Client: A helix of this alpha/beta fold hydrolase from Burkholderiales presents an arginine to my nanobody's CDR3 loop.

The target is: MPELMLIPGLNNTGDVFAGVVQALPVGVTAHCPSCPPLERVEAIADALLETAPERFFLAGFSFGGYVALAMLARVPQRVAGIALICSDSGADTPAQRERRRAARQRAADGEYEAMIEAQAGNAFHPASLARPDLLAARRRMVSDYGAERFIAHTEAVMQRPDRTGLLDGLRPTLFVAASDDAVFPPAGVQARAAAVPGAQYVCLPDAGHLLPMEQPRALADVLAAWVSARRG

The starting nanobody is: EVQLVESGGGLVQPGGSLTLSCAASGFTFSDFLMAWYRQAPGKKRELVAGIYGDVPIGYMDSVKGRFTISRDNAKNSVYLQMNSLRAEDTAVYYCAANEPGLEFGSYYWGQGTLVTVSS

Modelled complex:
Amino acid sequence: MPELMLIPGLNNTGDVFAGVVQALPVGVTAHCPSCPPLERVEAIADALLETAPERFFLAGFSFGGYVALAMLARVPQRVAGIALICSDSGADTPAQRERRRAARQRAADGEYEAMIEAQAGNAFHPASLARPDLLAARRRMVSDYGAERFIAHTEAVMQRPDRTGLLDGLRPTLFVAASDDAVFPPAGVQARAAAVPGAQYVCLPDAGHLLPMEQPRALADVLAAWVSARRG
Amino acid sequence: EVQLVESGGGLVQPGGSLTLSCAASGFTFSDFLMAWYRQAPGKKRELVAGIYGDVPIGYMDSVKGRFTISRDNAKNSVYLQMNSLRAEDTAVYYCAANEPGLEFGSYYWGQGTLVTVSS
Repeated sequence: MPELMLIPGLNNTGDVFAGVVQALPVGVTAHCPSCPPLERVEAIADALLETAPERFFLAGFSFGGYVALAMLARVPQRVAGIALICSDSGADTPAQRERRRAARQRAADGEYEAMIEAQAGNAFHPASLARPDLLAARRRMVSDYGAERFIAHTEAVMQRPDRTGLLDGLRPTLFVAASDDAVFPPAGVQARAAAVPGAQYVCLPDAGHLLPMEQPRALADVLAAWVSARRG
Repeated sequence: EVQLVESGGGLVQPGGSLTLSCAASGFTFSDFLMAWYRQAPGKKRELVAGIYGDVPIGYMDSVKGRFTISRDNAKNSVYLQMNSLRAEDTAVYYCAANEPGLEFGSYYWGQGTLVTVSS
């Protein structure tokens, strides 16, 4: 029975995948750990590996993709396949690091939740902004994730190396994009996928950056098909 | 002040060509992913093509081989060369600029330029 690790993004707990897990078939065992408030993706990867199954498929959403690549680097023999969901394999540019320092300072000044709330229009597909259940769930998740984790994970993001070289096509590789993702637009995800021999690329419609919340059944169907074709 | 100003739209016969241009100002152009979107009457806005760094990427299937995206960082401009135009290419075309990889990144849209392909 295949094991699937689902690593959440910045501003998300493992509950970002609640709808995905509910839609996964019985034959897939999902693990949705929350990332601890550590300042390096390598440290986060080590912490998650302490309770990980012996062998697993690995899917990282957004920031969780950076953690997933760090996990792959540390235990390549345990990773049956890797999926990057609304994510990338590269490192920050100097301009991106400067923007992250500014955001980290706002969180340190007590503005974390307000800052993230103001970005809802960039995080969600427009149709999702008309769904009060999603907005409420997002707000609760941001509160549970908290400013301490945001500050630590923002530092982890800024320090991460480019791990594109780990995507060599020798294991099953999947890239999933969301049609309206403003953070990782489909064009960029598709270009990354095209550089990996044998990789699958899927662009899911009617979703923004928060794809796991916005189209959980569609994402679950893609992940289940990917895992089934590759054996556990 | 951020501005994206599209130009080059107009009326063209099937099989014809147009070049769309988008002039950008008010941000560090070379740091942004640039894209062309279109919205036909009664349809959702859809990504036509993107360019990340200096690499043209992300063509929608129906335009592959007919459209070419390019950018000139010295002129802060992005272009869409549209060849072999078809009636279904009729739409308002929008230039977009996005700070990729940032959950709080800026995302800008132009006002659009109308392309009409009429038989």

What surrounds that arginine?

Consultant: Every structure and binding change here is computed from predicted interfaces, and none is measured. The residue is target Arg99, which forms a salt bridge with binder Glu99 and lies against binder Leu102 and Phe104. CDR1 and CDR2 meet another patch, around target Pro185 and Ala187.

Client: What does p.Ile57Leu + p.Pro100Gly do to the nanobody?

Consultant: The modelled interaction gets weaker. In the starting design, CDR2 Ile57 rests on target Ala187 and Ala191, and the backbone of CDR3 Pro100 hydrogen-bonds to target Gln96. The mutant cannot be placed reliably. Glycine may loosen the loop, but neither replacement is isolated. The starting design remains our reference, meaning the best so far.

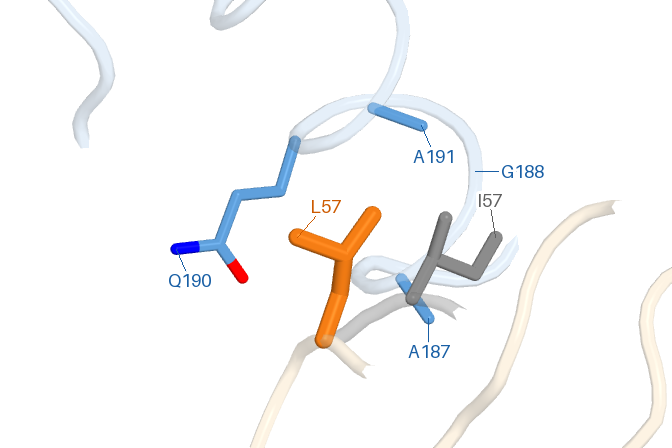
The p.Ile57Leu site near target Ala187 and Ala191, with the old side chain gray, the new one orange and target residues blue. Only one of the repeated predictions is pictured each time, with dashes for its possible hydrogen bonds; a bond that most other predictions lack is treated as absent in the text.

Client: And p.Ile57Leu + p.Gly105Thr?

Consultant: This pair is predicted to boost binding greatly and becomes the reference. The pose shifts, bringing binder Leu57 onto target Pro186. CDR3 Thr105 only grazes target Gln119 and Asn122, losing glycine's backbone hydrogen bond to the latter. Binder Leu33 gains target Ala182, and binder Tyr52 gains target Pro185 and Ala187, though binder Phe104 leaves Gln119. The new nonpolar packing may explain the gain.

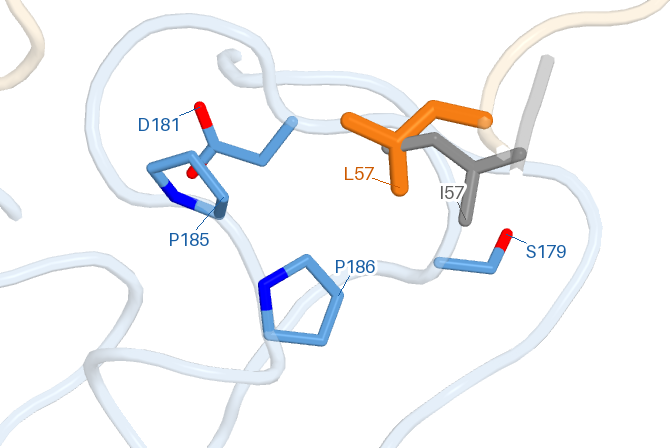
The p.Ile57Leu site near target Pro185 and Pro186, with the old binder laid onto the new pose.

Client: What about p.Tyr107Asp?

Consultant: It is predicted to destabilize the complex severely, so the reference stands. CDR3 Tyr107 lies against target Asn122, and with aspartate no dependable pose emerges. Trading a broad ring for a small charged group apparently costs too much in this version of the loop.

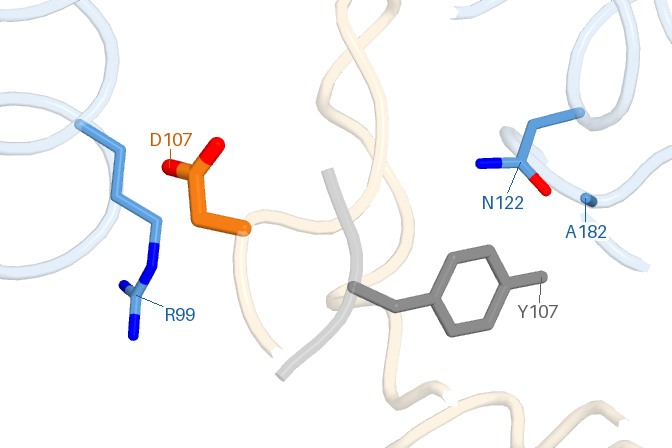
The p.Tyr107Asp replacement with target Arg99, Asn122 and Ala182.

Client: How does p.Phe104Tyr + p.Tyr107Asp fare?

Consultant: The modelled interaction is far weaker, and the pair is dropped. Binder Phe104 nestles among target Leu10, Arg99, Arg100, Ala103 and Phe150, with a backbone hydrogen bond to target Gln119. The mutant's placement is uncertain. Since Asp107 alone does similar damage, we cannot blame the added hydroxyl.

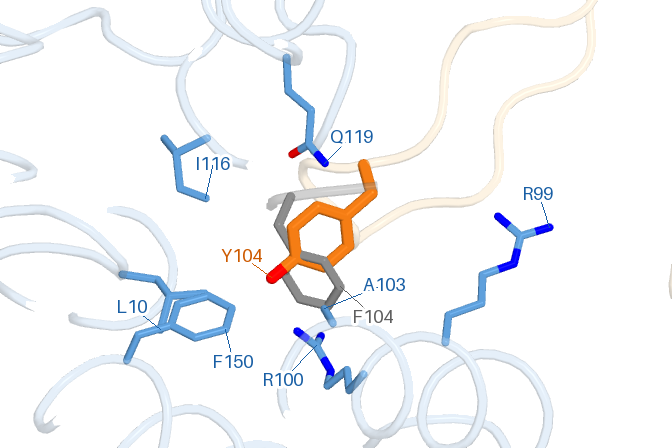
The p.Phe104Tyr replacement among target Leu10, Arg99, Arg100, Ala103 and Phe150.

Client: What happens with p.Ser106Pro + p.Tyr107Asp?

Consultant: Together they are predicted to stabilize the complex, and both enter the reference. Binder Asp107 forms a salt bridge with target Arg99. Binder Pro106 gives up serine's backbone hydrogen bond to that arginine and just brushes target Asn122. Binder Glu103 also switches partners, from target Leu10 and Arg100 to Asn11 and Arg138. Proline restricts the backbone, so it plausibly shapes the loop to let an otherwise harmful aspartate reach a positive charge.

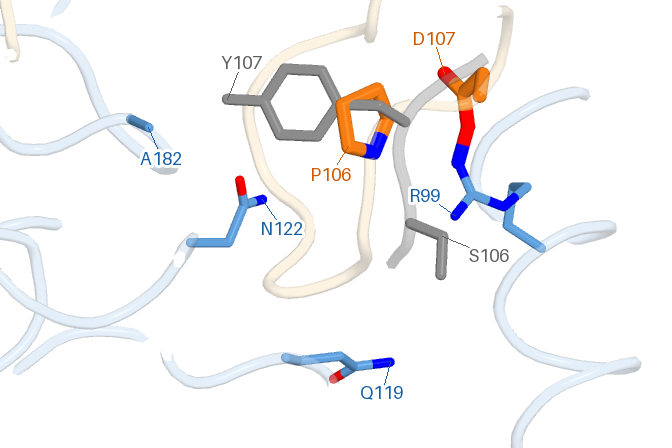
The p.Ser106Pro + p.Tyr107Asp pair beside target Arg99 and Asn122.

Client: And p.Leu33Arg + p.Leu57Ile?

Consultant: That is predicted to diminish binding sharply, so both leucines stay. CDR1 Leu33 touches target Ala182, while CDR2 Leu57 covers target Asp180 and Ala182. The mutant has no trustworthy pose. A long charged arginine may suit that alanine poorly, although isoleucine's different branching could also matter.

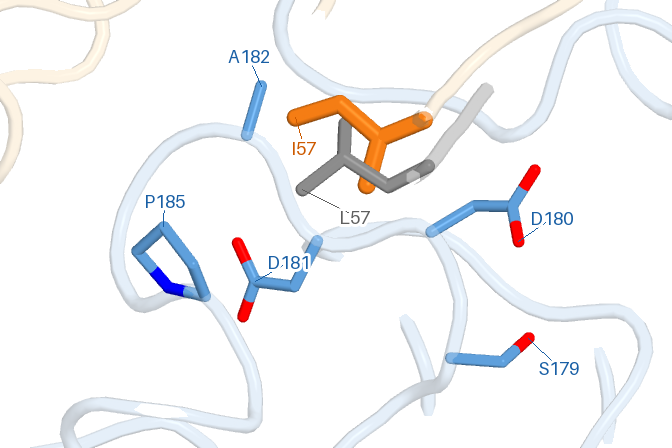
The p.Leu57Ile replacement near target Asp180 and Ala182.

Client: What comes of p.Glu99His + p.Thr105Tyr?

Consultant: The modelled interaction gets much weaker, leaving the reference unchanged. Binder His99 still touches target Gln96 but lacks glutamate's hydrogen bond to target Thr93. Binder Tyr105 keeps the backbone bond to target Arg99, gaining nothing from its ring, and binder Pro100 leaves target Pro185. Either replacement could be responsible.

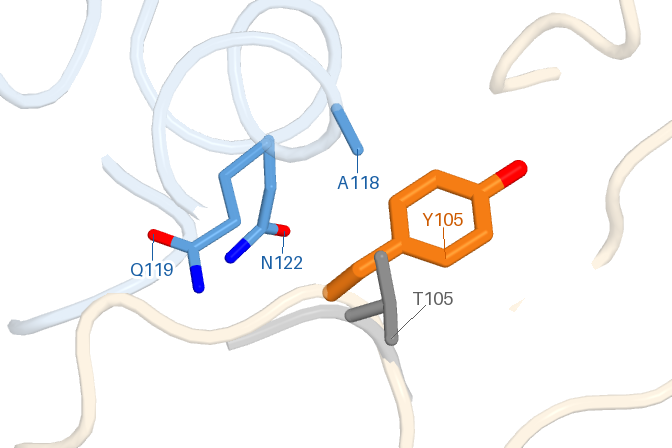
The p.Thr105Tyr replacement with target Ala118, Gln119 and Asn122.

Client: How about p.Glu99Thr + p.Phe104Gln?

Consultant: This mutant is predicted to destabilize the complex greatly and is set aside. Binder Thr99 also loses the bond to target Thr93. Binder Gln104 hydrogen-bonds to target Arg99 but surrenders the ring's packing against target Arg100 and Ala103. Polar bonds may be poor compensation, since arginine's hydrocarbon stem offers a good surface for a ring, but the two replacements cannot be separated here.

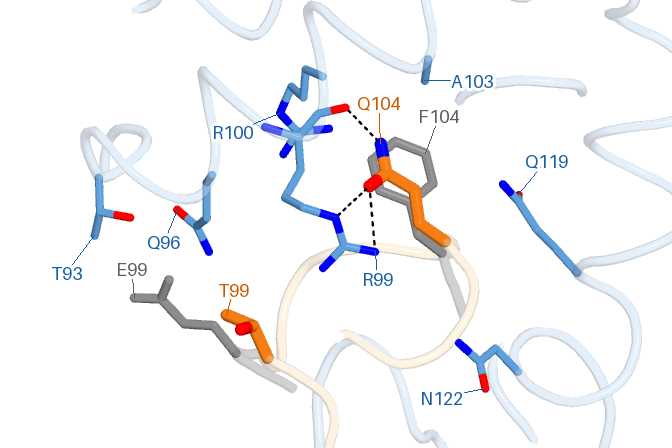
The p.Glu99Thr + p.Phe104Gln pair with target Thr93, Arg99, Arg100 and Ala103.

Client: And p.Tyr52Phe + p.Gly58Arg, both in CDR2?

Consultant: Predicted binding is essentially unchanged, so neither is kept. Binder Phe52 retains target Pro185 and adds Ala187. Binder Arg58 hydrogen-bonds to the backbone of target Gly121, Asn122 and Phe124, but glycine's backbone bond to target Asp180 disappears, and binder Glu99 slips off target Gln96. The gains and losses may simply cancel.

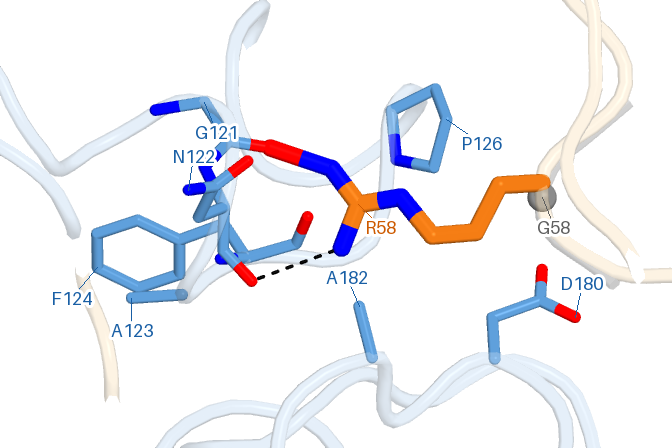
The p.Gly58Arg replacement near target Gly121, Asn122, Phe124 and Asp180.

Client: What does p.Gly58Asn do?

Consultant: The modelled interaction gets stronger, making this the reference. Binder Asn58 preserves the backbone bond to target Asp180, adds a hydrogen bond to that residue's own backbone, and settles against it and target Pro126. Binder Glu99 again leaves target Gln96. A short amide seems able to add contacts while preserving the existing anchor.

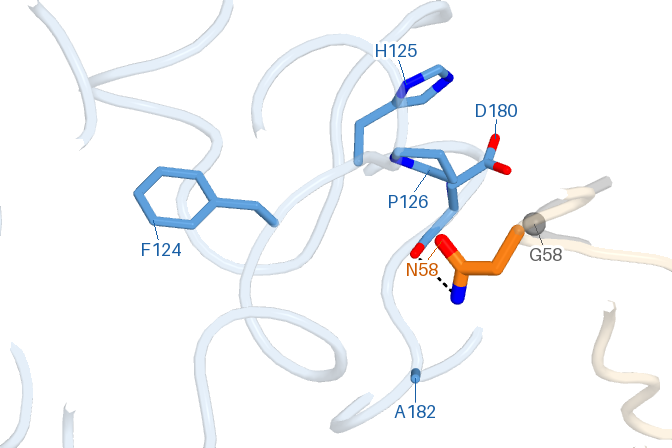
The p.Gly58Asn replacement beside target Pro126 and Asp180.

Client: What about p.Gly101Phe + p.Thr105Glu?

Consultant: They are predicted to diminish binding greatly, and the reference holds. Binder Phe101 keeps glycine's backbone bonds to target Arg100 and Val183 and reaches target Phe184. Binder Glu105 keeps its backbone bond to target Arg99 and adds target Ala118. Other contacts appear too, although binder Pro100 loses target Pro185. The contacts do not explain so large a drop.

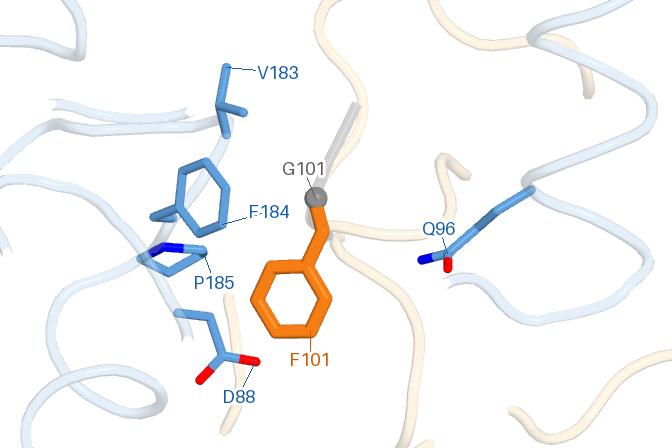
The p.Gly101Phe replacement near target Val183, Phe184 and Pro185.

Client: And p.Tyr52Gly + p.Leu57Pro?

Consultant: The modelled interaction becomes far weaker, so neither carries forward. In the reference, binder Tyr52 covers target Pro185 and Ala187, and binder Leu57 covers target Asp180 and Ala182. The mutant cannot be positioned with confidence. Removing the ring and constraining the backbone with proline may dismantle CDR2's packing surface.

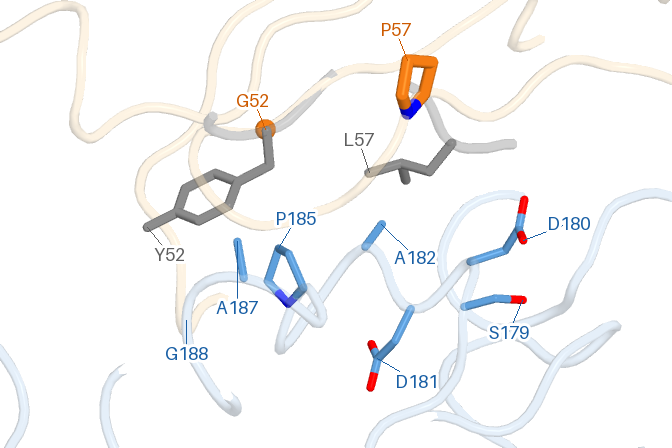
The p.Tyr52Gly + p.Leu57Pro mutant laid onto the earlier design's pose, near target Asp180, Ala182, Pro185 and Ala187.

Client: How does p.Phe104Tyr + p.Thr105Ser compare?

Consultant: Predicted stability stays about level, and the reference is retained. Binder Tyr104 keeps phenylalanine's contacts and adds target Gln119. Binder Ser105 makes the same backbone bond to target Arg99 as threonine, suggesting that threonine's methyl group matters little.

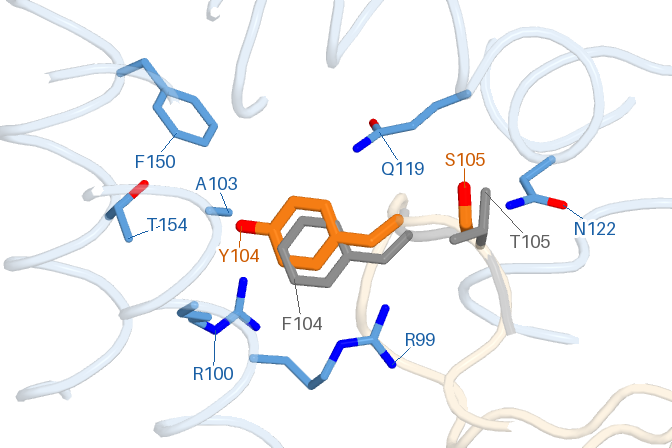
The p.Phe104Tyr + p.Thr105Ser pair with target Arg99, Arg100, Ala103 and Gln119.

Client: And p.Phe104Tyr alone?

Consultant: The modelled interaction is about as strong as before, so phenylalanine stays. Either ring lies against target Arg99, Arg100 and Ala103, with its backbone bonded to target Asn122. Tyrosine's extra contact with target Gln119 brings no evident benefit, so the hydroxyl appears merely tolerated.

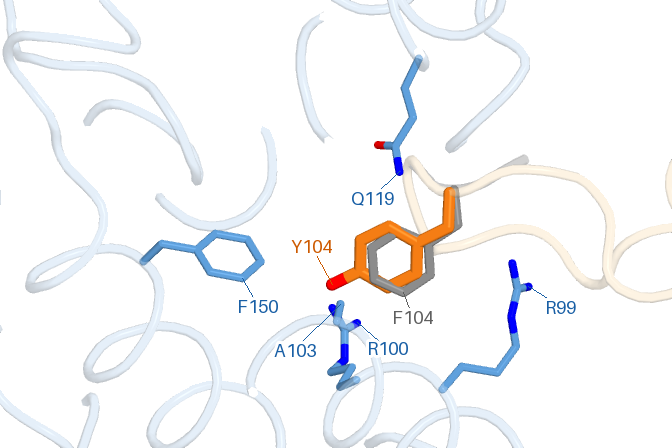
The p.Phe104Tyr replacement among target Arg99, Arg100, Ala103 and Gln119.

Client: What follows from p.Tyr52Leu + p.Gly101Tyr?

Consultant: The pair is predicted to destabilize the complex and is not adopted. Binder Leu52 holds target Pro185 but loses Ala187, while binder Tyr101 keeps its backbone bonds and adds target Phe184 and Pro185. The pose shifts: despite new bonds elsewhere, binder Leu57 leaves target Asp180 and Ala182, and binder Tyr37 loses its hydrogen bond to target Asn122. Bulk at binder position 101 may be unwelcome, though it is never tested alone.

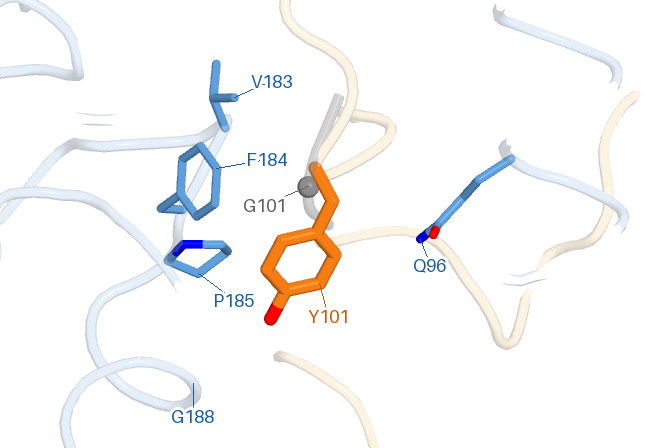
The p.Gly101Tyr replacement beside target Val183, Phe184 and Pro185.

Client: And p.Asn58Pro + p.Leu102Pro?

Consultant: These are predicted to diminish binding severely, so the reference stands. Binder Asn58 normally grips target Asp180, and binder Leu102 lies along target Gln96, Arg99 and Arg100. No reliable pose is found for the mutant. Proline lacks a backbone amide hydrogen and could distort either loop.

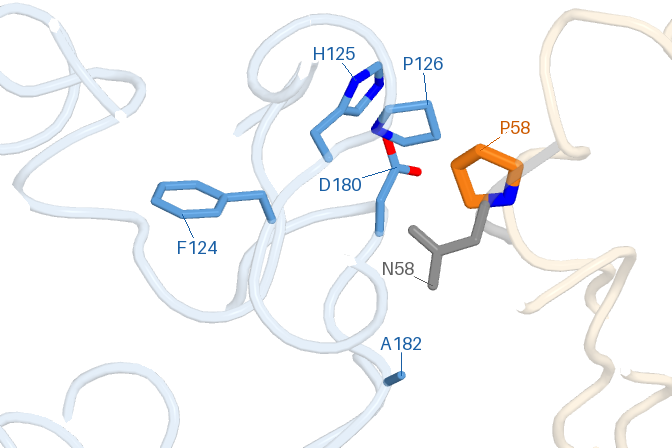
The p.Asn58Pro replacement near target Pro126 and Asp180.

Client: What does p.Leu57His do?

Consultant: The modelled interaction gets weaker, and leucine stays. Binder His57 keeps target Ala182 but loses Asp180. Binder Val55 gains target Ala187, yet binder Asn58 and Pro100 lose target Pro126 and Pro185, respectively. The flat, polar ring probably fits less well and unsettles the surrounding packing.

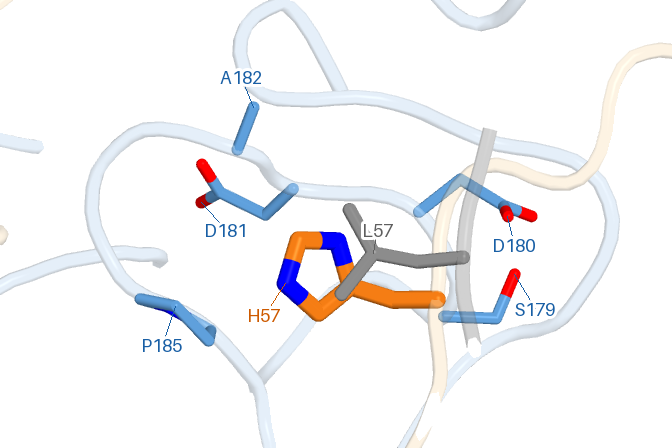
The p.Leu57His replacement with target Asp180, Ala182 and Pro185.

Client: Which design comes out best overall?

Consultant: The one carrying p.Ile57Leu + p.Gly58Asn + p.Gly105Thr + p.Ser106Pro + p.Tyr107Asp. Its predicted binding is far stronger than the starting design's, with moderate confidence in the interface.

Its sequence is: EVQLVESGGGLVQPGGSLTLSCAASGFTFSDFLMAWYRQAPGKKRELVAGIYGDVPLNYMDSVKGRFTISRDNAKNSVYLQMNSLRAEDTAVYYCAANEPGLEFTPDYWGQGTLVTVSS

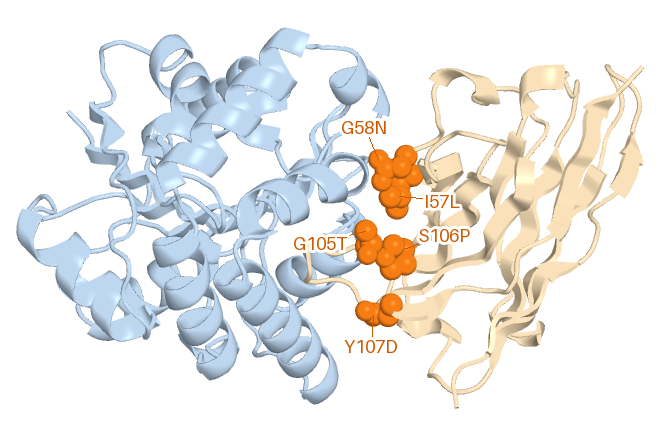
The whole final complex, with the target pale blue, the binder pale orange and side chains that differ from the start as orange spheres.

Client: So what does this target want from a binder?

Consultant: The predictions favor a CDR3 fitted around target Arg99 and Arg100. On the binder, that means leucine at 102, phenylalanine or tyrosine at 104, a small threonine or serine at 105, and aspartate at 107 accompanied by proline at 106. Binder Pro100 and Gly101 supply backbone hydrogen bonds, while binder Glu99 bonds to target Thr93 and binder Glu103 to target Asn11 and His209.

Along the target's stretch from Asp180 to Ala187, they favor binder leucines at 33 and 57, an aromatic ring at 52 and a short hydrogen-bonding amide at 58.

They disfavor binder His57, and Asp107 without Pro106. With less certainty, because the replacements come in pairs, they also argue against arginine at 33, large rings at 101, prolines at 57, 58 or 102, and losing binder Glu99 or the rings at 52 and 104. Extra contacts alone do not ensure stronger predicted binding, so check what each addition displaces.